The target is an MmcQ/YjbR family DNA-binding protein from Alphaproteobacteria.

Target sequence: MATLDDLRRLSLALPGAHEVTYKGAPWFNVGRKTFALVWNDRAVLKLDRAHQDLLFEIRPDVFQPCKVATVHWSYVDLAALEDAELETLVREAWTQIVPKKVSRAAG

Starting nanobody (VHH), numbered sequentially along the chain: QLQLVESGGGLVQAGGSMRLSCAASGSISNYIMGWHRQAPGKQRELVAAIYGGRTYYDDSVKGRFTISRDNTKNTVYLQMNSLKVEDTAVYYCARMSPYKGKPDYWGQGTQVTVSS

A model of the two together, with the target as the first chain:
């Protein structure tokens, strides 16, 4: 079962990642781009758009639409995840916002 | 190792119907199962997926295609109705993890050709 502390740890372990506080909540960025955040006390990830479309239909128990600052994200129910599953998702989110040259090693 | 084998493809006239089958060598009951297709010169794309009692369809096939599964036979089906020339592609059965954007097992594919 994953926690918000796990989200923070896994996000900050990725190349170039750092934390900023926005409206009292942690946001995890590379440069000026955000890949993960906490919103309404819930984990939020910027997953691949096609992946989100699938998950919102197939696993709405874990993944739900989230819109923050005109961007489409996924809420993620951390209690439904093991650490390895969250790590995979956080890495996907990070690949959405970093240059492709950097993200190719992520697989 | 899980093996996925597609069958049922072939040549069909536009407006016709075709049913694809995907036989799995092991249990598929607790996995997301999907059909993808790859048209000439295009990227492979997800067409339909099924998990438990929930389904997903790409907008291009909604109302025309139906995915289903028979867990007792470890088989997934794609019923394709009102076929269009644009549906011409190699269709692949895949097993998917919800925590990755990519399938972990693929079939070898079956050709569907829709003639006008």
């Amino acid at each position: 079962m994953a926690t918000l502390d796990d989200l923070r740890r896994l996000s900050l372990a990725l190349p170039g990642a750092h934390e900023v506080t926005y409206k009292g909540a942690p946001w995890f960025n590379v440069g000026r781009k955000t890949f993960a955040l906490v919103w309404n006390d819930r984990a939020v990830l910027k997953l691949d758009r096609a992946h989100q479309d699938l998950l919102f239909e197939i696993r709405p128990d874990v993944f739900q639409p989230c819109k923050v600052a005109t961007v489409h994200w996924s809420y993620v129910d951390l209690a439904a995840l093991e650490d390895a599953e969250l790590e995979t998702l956080v890495r996907e989110a990070w690949t959405q916002i970093v240059p492709k040259k950097v993200s190719r090693a992520a697989g | 190792q899980l093996q996925l084998v597609e069958s049922g493809g072939g040549l069909v006239q536009a407006g016709g119907s075709m049913r694809l089958s995907c036989a799995a060598s092991g249990s598929i009951s607790n996995y997301i199962m999907g059909w993808h297709r790859q048209a000439p010169g295009k990227q492979r794309e997800l067409v339909a997926a099924i998990y438990g009692g929930r389904t997903y369809y790409d907008d291009s096939v909604k109302g025309r295609f139906t995915i289903s599964r028979d867990n007792t036979k470890n088989t997934v089906y794609l019923q394709m109705n009102s076929l269009k020339v644009e549906d011409t592609a190699v269709y692949y059965c895949a097993r998917m993890s919800p925590y990755k954007g990519k399938p972990d097992y693929w079939g070898q594919g079956t050709q569907v050709t829709v003639s006008s």

All structures and binding effects described here were computed, not measured.

## Mutant 1: Y99R

The first edit replaced Y99 in the binder's CDR3 loop, which rested against the target's F63, L81, E85 and L89. In the prediction, Y99R seemed to hurt binding badly. The nanobody adopted a different pose, with R99 making a backbone hydrogen bond to target E57. A flexible, charged side chain was probably a poor substitute for a ring on this largely hydrophobic patch. The starting design remained the parent, the best design so far and the base for the next edit.

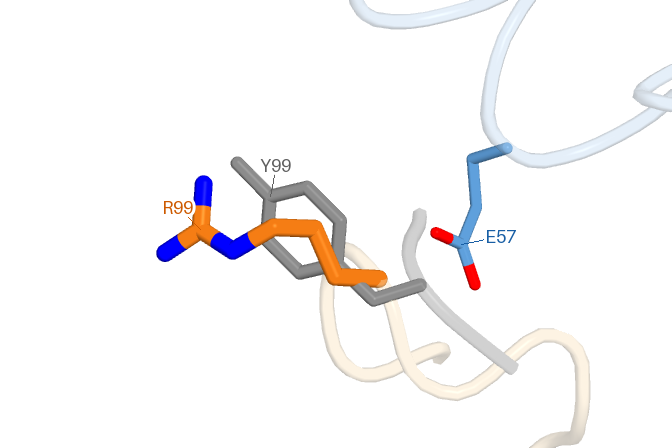
Y99R near target E57, with the old binder laid onto the new pose; the old side chain is gray, the new one orange and target residues blue. The close-ups each come from a single predicted structure, whose polar contacts are dashed; the text follows the consensus of the predictions, so the two can differ.

## Mutant 2: A49F, R54I and T55H

In CDR2, binder A49 grazed target L54, binder R54 lay against target I58 and P60, and binder T55 brushed target E57 and I58. With all three replaced, predicted affinity fell far below the parent's. No reliable pose emerged. Added bulk or the loss of the arginine's packing could have been responsible, but the edits could not be separated.

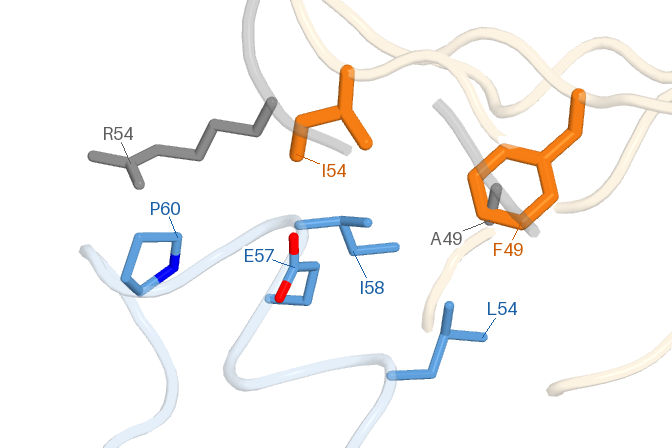
R54I and A49F, with target L54, E57, I58 and P60.

## Mutant 3: Y51T, T55P and M96L

The binder's Y51, in CDR2, packed against target I58 and R59, while its T55 made only glancing contact and its M96, in CDR3, met target L54. For predicted binding, this trio was a large step backward, and the mutant could not be placed with confidence. Threonine removes an aromatic surface and proline restricts the backbone, though no single edit could be blamed.

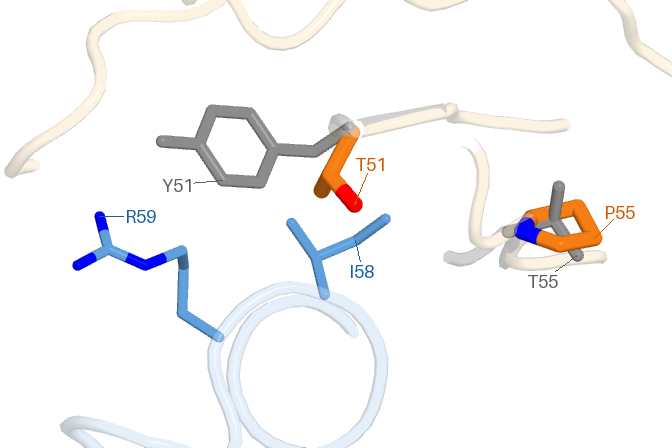
Y51T and T55P laid onto the parent's pose, beside target I58 and R59.

## Mutant 4: Y56N

Y56 in the binder's CDR2 covered D53, L54 and E57 on a target helix. Changing it to asparagine lowered the computed affinity. N56 still touched L54 and E57 and gained a hydrogen bond to E57, but it lost D53, and binder framework residue L46 came off target L54. The new bond apparently did not repay the loss of a broad ring.

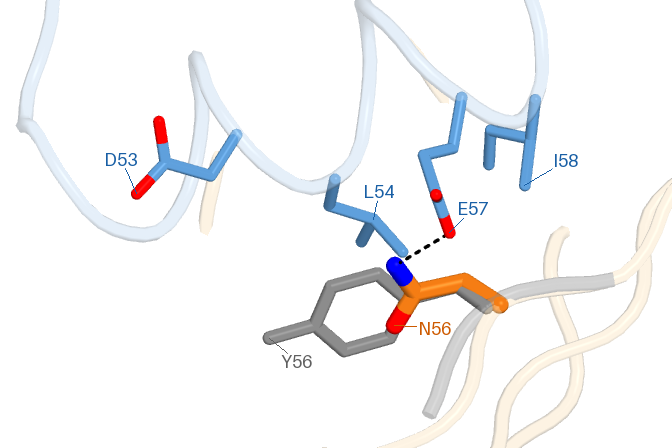
Y56N against target D53, L54, E57 and I58.

## Mutant 5: G101P

G101 in CDR3 only skimmed the target's H51 and E92. Modelled against the target, G101P showed a gain in affinity. Proline packed against both residues, although binder I32 loosened its contact with target I58. The ring supplies surface that glycine lacks, and it may also have stiffened the loop in a shape suited to binding. This mutant became the parent.

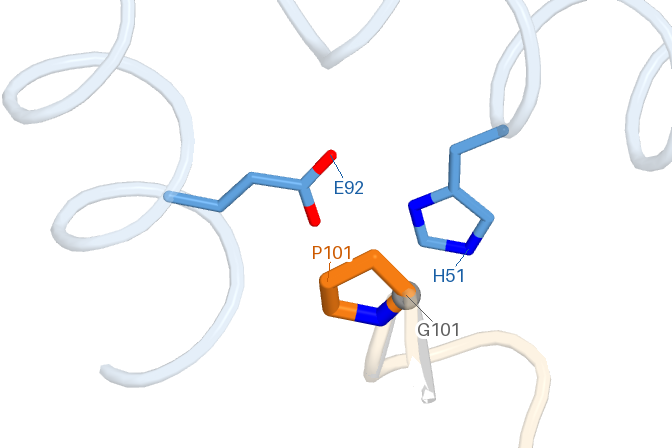
G101P beside target H51 and E92.

## Mutant 6: Y99R

With P101 in place, the binder was again changed at Y99, which still sat on target F63, L81, E85 and L89. What followed was a severe impairment of predicted binding, this time without a dependable pose. The proline evidently could not compensate for putting arginine in place of the ring.

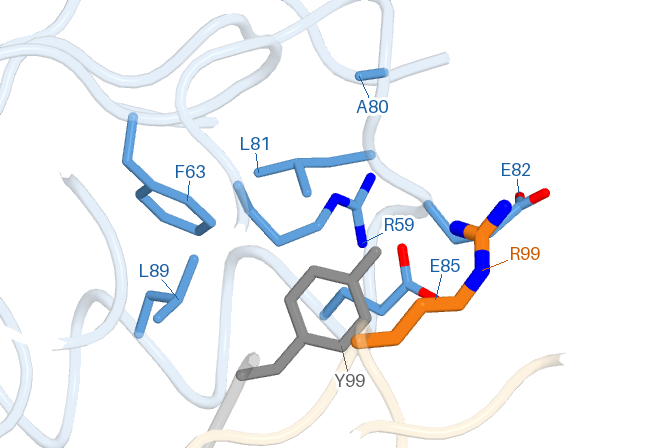
Y99R laid onto the parent's pose, among target residues including F63, L81, E85 and L89.

## Mutant 7: S29T, I32V and P98V

In the binder's CDR1, S29 had no stable target contact and I32 just reached target I58. In CDR3, P98 made a backbone hydrogen bond to target H51. Together, the edits seemed to help binding in the model.

T29 still made no lasting contact, V32 settled against I58, and V98 kept the backbone bond. Elsewhere, binder M96 gained packing on target L54, and binder Y99 formed a hydrogen bond to target R59. The benefit may have come from a subtle reseating of the loops, and no one edit could take the credit. All three joined G101P in the new parent.

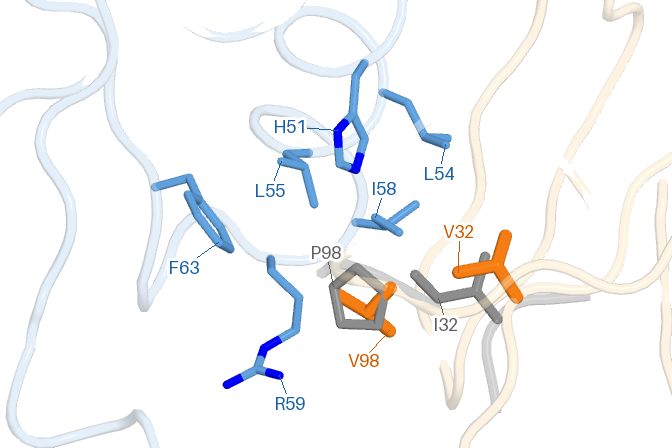
P98V and I32V, with target H51, L54, L55, I58, R59 and F63.

## Mutant 8: K100L

Binder K100, in CDR3, leaned on target T88 and made a backbone hydrogen bond to target H51. With leucine there, expected affinity dropped sharply relative to the parent. L100 still touched T88, but the backbone bond disappeared, as did the bond from binder Y99 to target R59. Leucine has the same backbone atoms as lysine, so its branched, nonpolar side chain probably shifted how the loop sat.

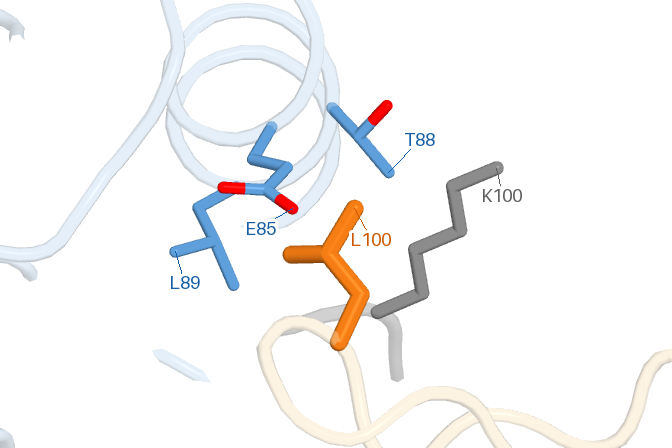
K100L near target E85, T88 and L89, with the old binder laid onto the new pose.

## Mutant 9: Y51L

The ring of binder Y51 lay across target I58 and R59. In terms of predicted binding, Y51L was a step back from the parent. Leucine reached both residues, and binder V98 picked up target L55. However, the binder's V32 and M96 lost their packing, and its Y99 lost the hydrogen bond to target R59. The tyrosine seemed to support contacts beyond its own.

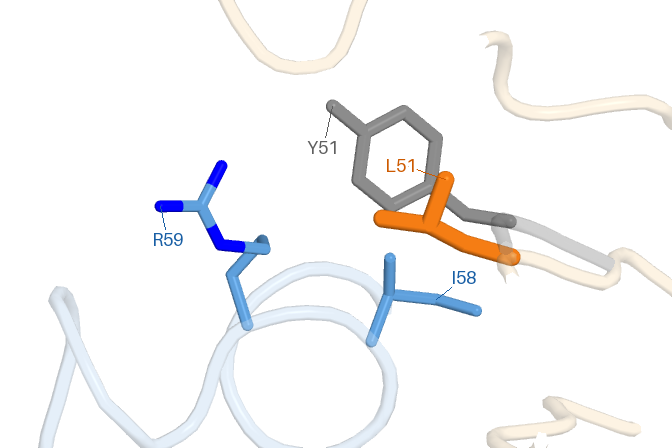
Y51L against target I58 and R59.

## Mutant 10: P101H

Binder P101 rested on target H51 and E92. Swapping it for histidine greatly lowered the modelled affinity. H101 touched target D48 and H51 but left E92. Three other CDR3 contacts went too: M96 with target L54, Y99 with target R59, and the K100 backbone with target H51. Such widespread losses fit the idea that proline had been holding the loop in shape.

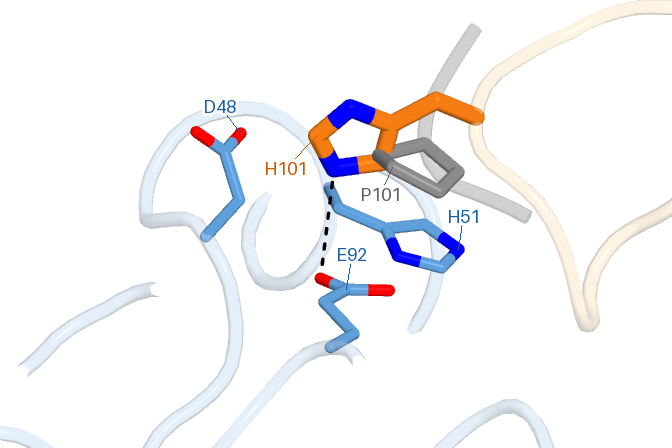
P101H with target D48, H51 and E92.

## Mutant 11: Y99R

In the current parent, binder Y99 hydrogen-bonded to target R59 as well as contacting F63, L81, E85 and L89. Evaluated in this setting, Y99R gave a large loss in predicted affinity and no trustworthy pose. Arginine had now fared poorly in three backgrounds, suggesting a mismatch with the site itself, which is mostly nonpolar and has an arginine of its own nearby.

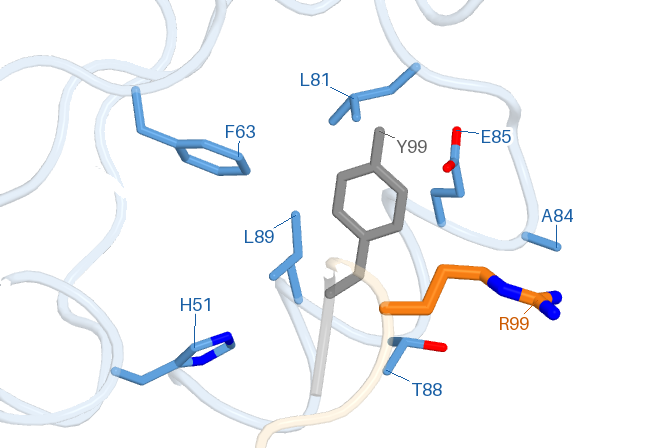
Y99R among target residues including F63, L81, E85 and L89.

## Mutant 12: Y56A, Y99H and P101L

The binder was changed at three contact points: Y56 on target D53, L54 and E57; Y99 on target R59 and the patch around F63; and P101 on target H51 and E92. The computed result was heavily impaired binding, and the pose was left uncertain. Removing one ring, making another smaller and more polar, and freeing the loop's backbone could each have contributed.

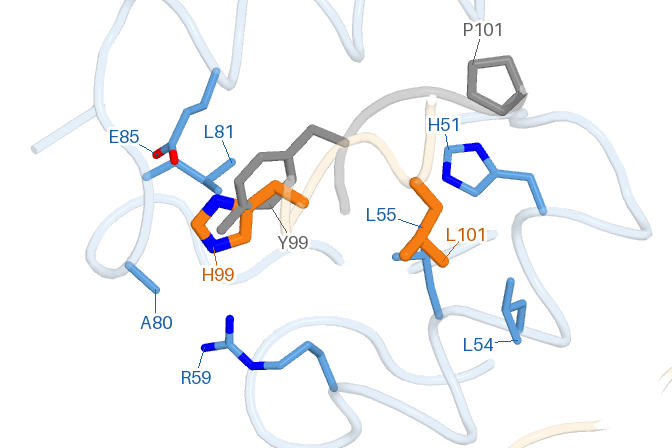
Y99H and P101L, with target residues including H51, R59, L81 and E85.

## Mutant 13: V98L

Binder V98 engaged target H51 through a backbone hydrogen bond. Lengthening it to leucine seemed to hurt predicted binding. L98 kept that bond and reached target L55, I58 and R59, while binder Y56 also gained I58. In exchange, the binder's V32 and M96 lost their packing and its K100 lost the backbone bond to H51. The larger side chain probably won its contacts by displacing other parts of the binder.

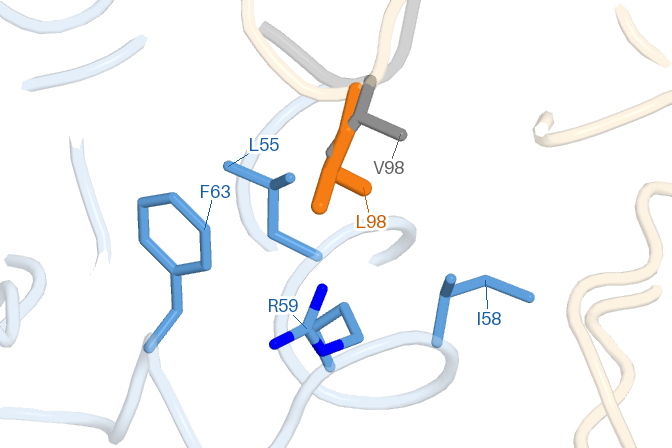
V98L beside target L55, I58, R59 and F63.

## Mutant 14: V98P, Y99F and P101G

These edits returned two CDR3 positions to their starting residues and removed the hydroxyl from a third. In the parent, V98 bonded to target H51, Y99 engaged target R59 and the hydrophobic patch, and P101 pressed on target H51 and E92. Predicted affinity decreased steeply.

P98 retained the backbone bond. F99 still covered the patch but could not hydrogen-bond to R59, and G101 hardly reached H51 and E92. Both losses were plausible causes, though their shares were unknown.

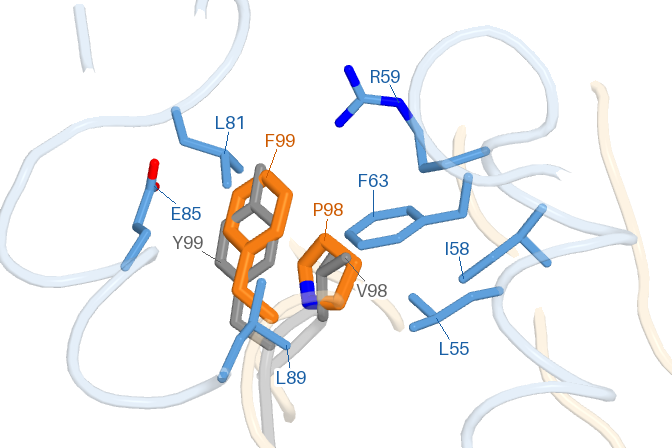
Y99F and V98P, with target residues including L55, R59, F63 and L89.

## Mutant 15: K100R

This edit kept the positive charge of binder K100, which touched target T88 and bonded through its backbone to target H51. For computed binding, K100R was neither a clear gain nor a clear loss. Arginine preserved both contacts, so, considered alongside leucine, the position appeared to favor a long, positive side chain. The parent kept its lysine.

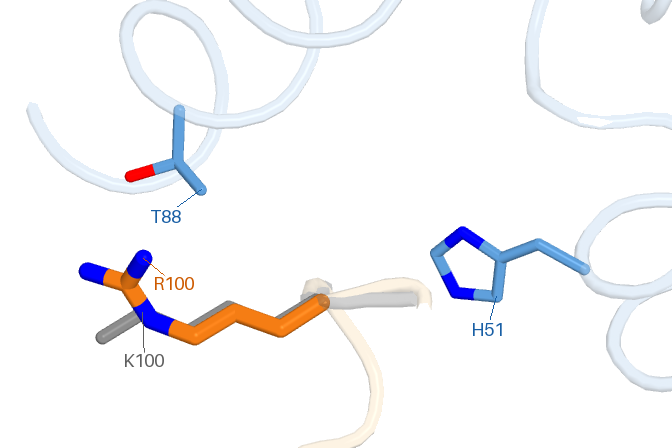
K100R next to target H51 and T88.

## Mutant 16: Y51F

Y51F removed only the hydroxyl from the binder ring lying on target I58 and R59. That lowered the predicted affinity. F51 kept both contacts, but the hydrogen bond between binder Y99 and target R59 vanished, as it had with Y51L. The hydroxyl may have helped position R59, although it showed no hydrogen bond of its own to the target.

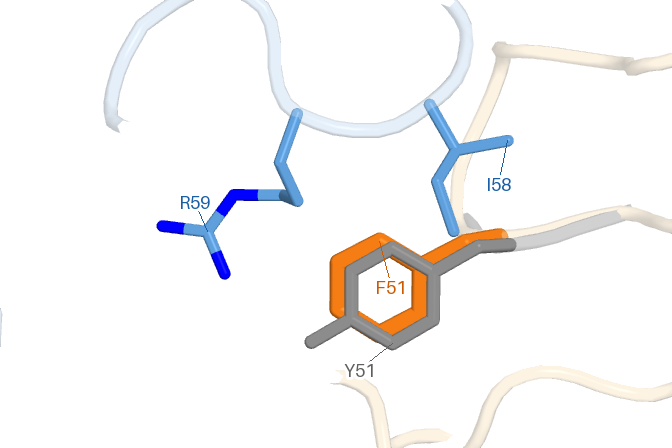
Y51F against target I58 and R59.

## Mutant 17: Y51R

The same binder tyrosine, on target I58 and R59, was next replaced with arginine. Modelled against the target, this mutant suffered a large loss in affinity. R51 touched both residues but brought its positive charge close to that of R59. The binder gained contacts from Y56 to target I58 and from V98 to target L55, while losing those from M96 to L54, K100 to H51 and P101 to E92. Repulsion likely explained why arginine fared worse than leucine or phenylalanine.

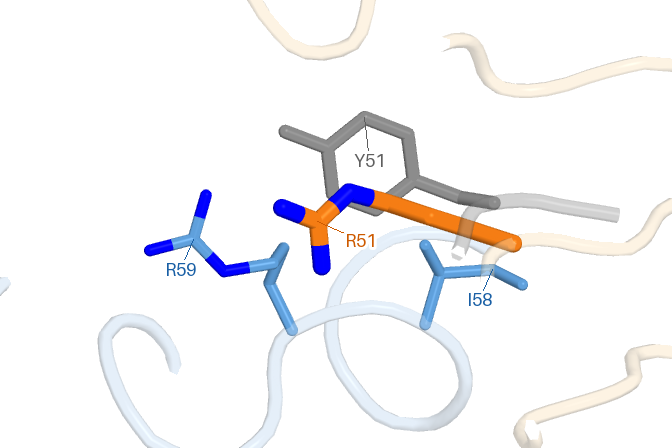
Y51R beside target I58 and R59.

## Mutant 18: Y99L

The binder was given a leucine in place of Y99, which bonded to target R59 and lay on F63, L81, E85 and L89. Weaker predicted binding followed. L99 held on to F63, E85 and L89 but lost L81 and the hydrogen bond. The penalty was milder than with arginine, suggesting that a nonpolar side chain did part of the job, while tyrosine added reach and a polar tip.

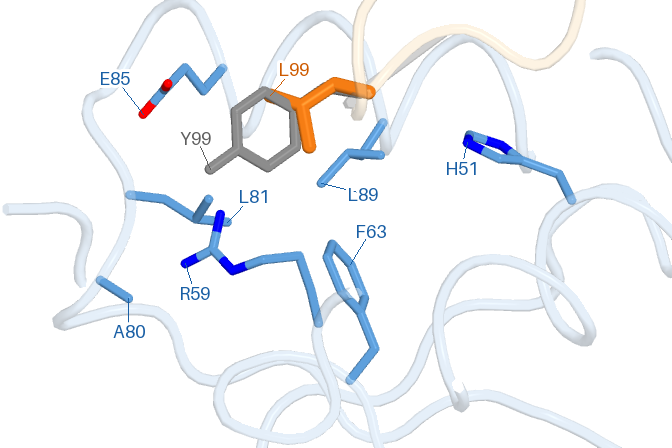
Y99L among target residues including R59, F63, L81, E85 and L89.

## Mutant 19: S97D

S97 in the binder's CDR3 made no consistent contact with the target. In terms of predicted binding, S97D was an improvement over the parent. D97 made no consistent contact either, so direct interactions did not explain the gain. An effect on loop shape or overall charge was possible. The edit was kept.

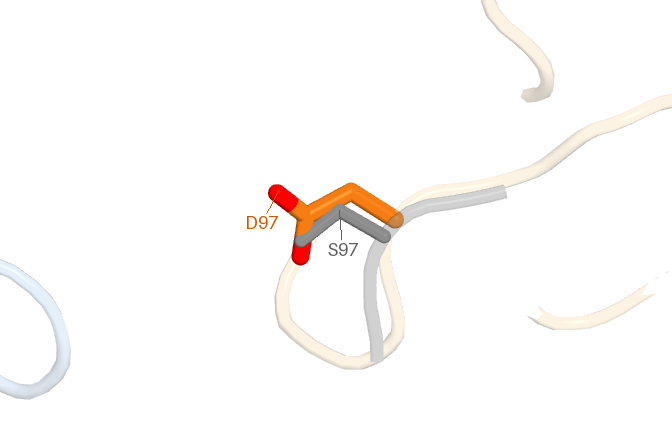
S97D, with no target residue close enough to be drawn.

## What this target wants

Mutant 19 was the best design overall, carrying S29T, I32V, S97D, P98V and G101P. It was predicted to bind far better than the starting nanobody, with a confidently modelled interface.

Final sequence: QLQLVESGGGLVQAGGSMRLSCAASGSITNYVMGWHRQAPGKQRELVAAIYGGRTYYDDSVKGRFTISRDNTKNTVYLQMNSLKVEDTAVYYCARMDVYKPKPDYWGQGTQVTVSS

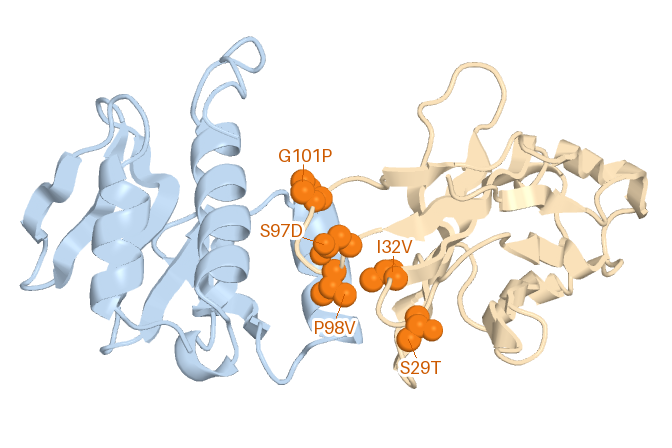
The whole final complex, with the target in pale blue, the binder in pale orange and side chains that differ from the start as orange spheres.

The predictions favor a binder built around three tyrosines on a largely helical target surface. Y99 covers the patch formed by target F63, L81, E85 and L89 while hydrogen-bonding to R59. Y51 lies on target I58 and R59, where even phenylalanine fell short. Y56 covers target L54 and E57, where its ring did better than asparagine with a new hydrogen bond. Around them, the binder's V32 and R54 add packing on target I58, and its L46 and M96 on target L54.

In CDR3, the predictions favor a loop that presents the backbones of positions 98 and 100 to target H51. That means valine over the larger leucine at 98, lysine or arginine at 100, and proline at 101 against target D48, H51 and E92. Aspartate is preferred to serine at 97, despite making no steady contact.

They argue against arginine at binder positions 51 and 99, smaller replacements for the tyrosines, leucine at 100 and histidine at 101. They also disfavor extra bulk that gains contacts at one position while costing the rest of the interface its packing and hydrogen bonds.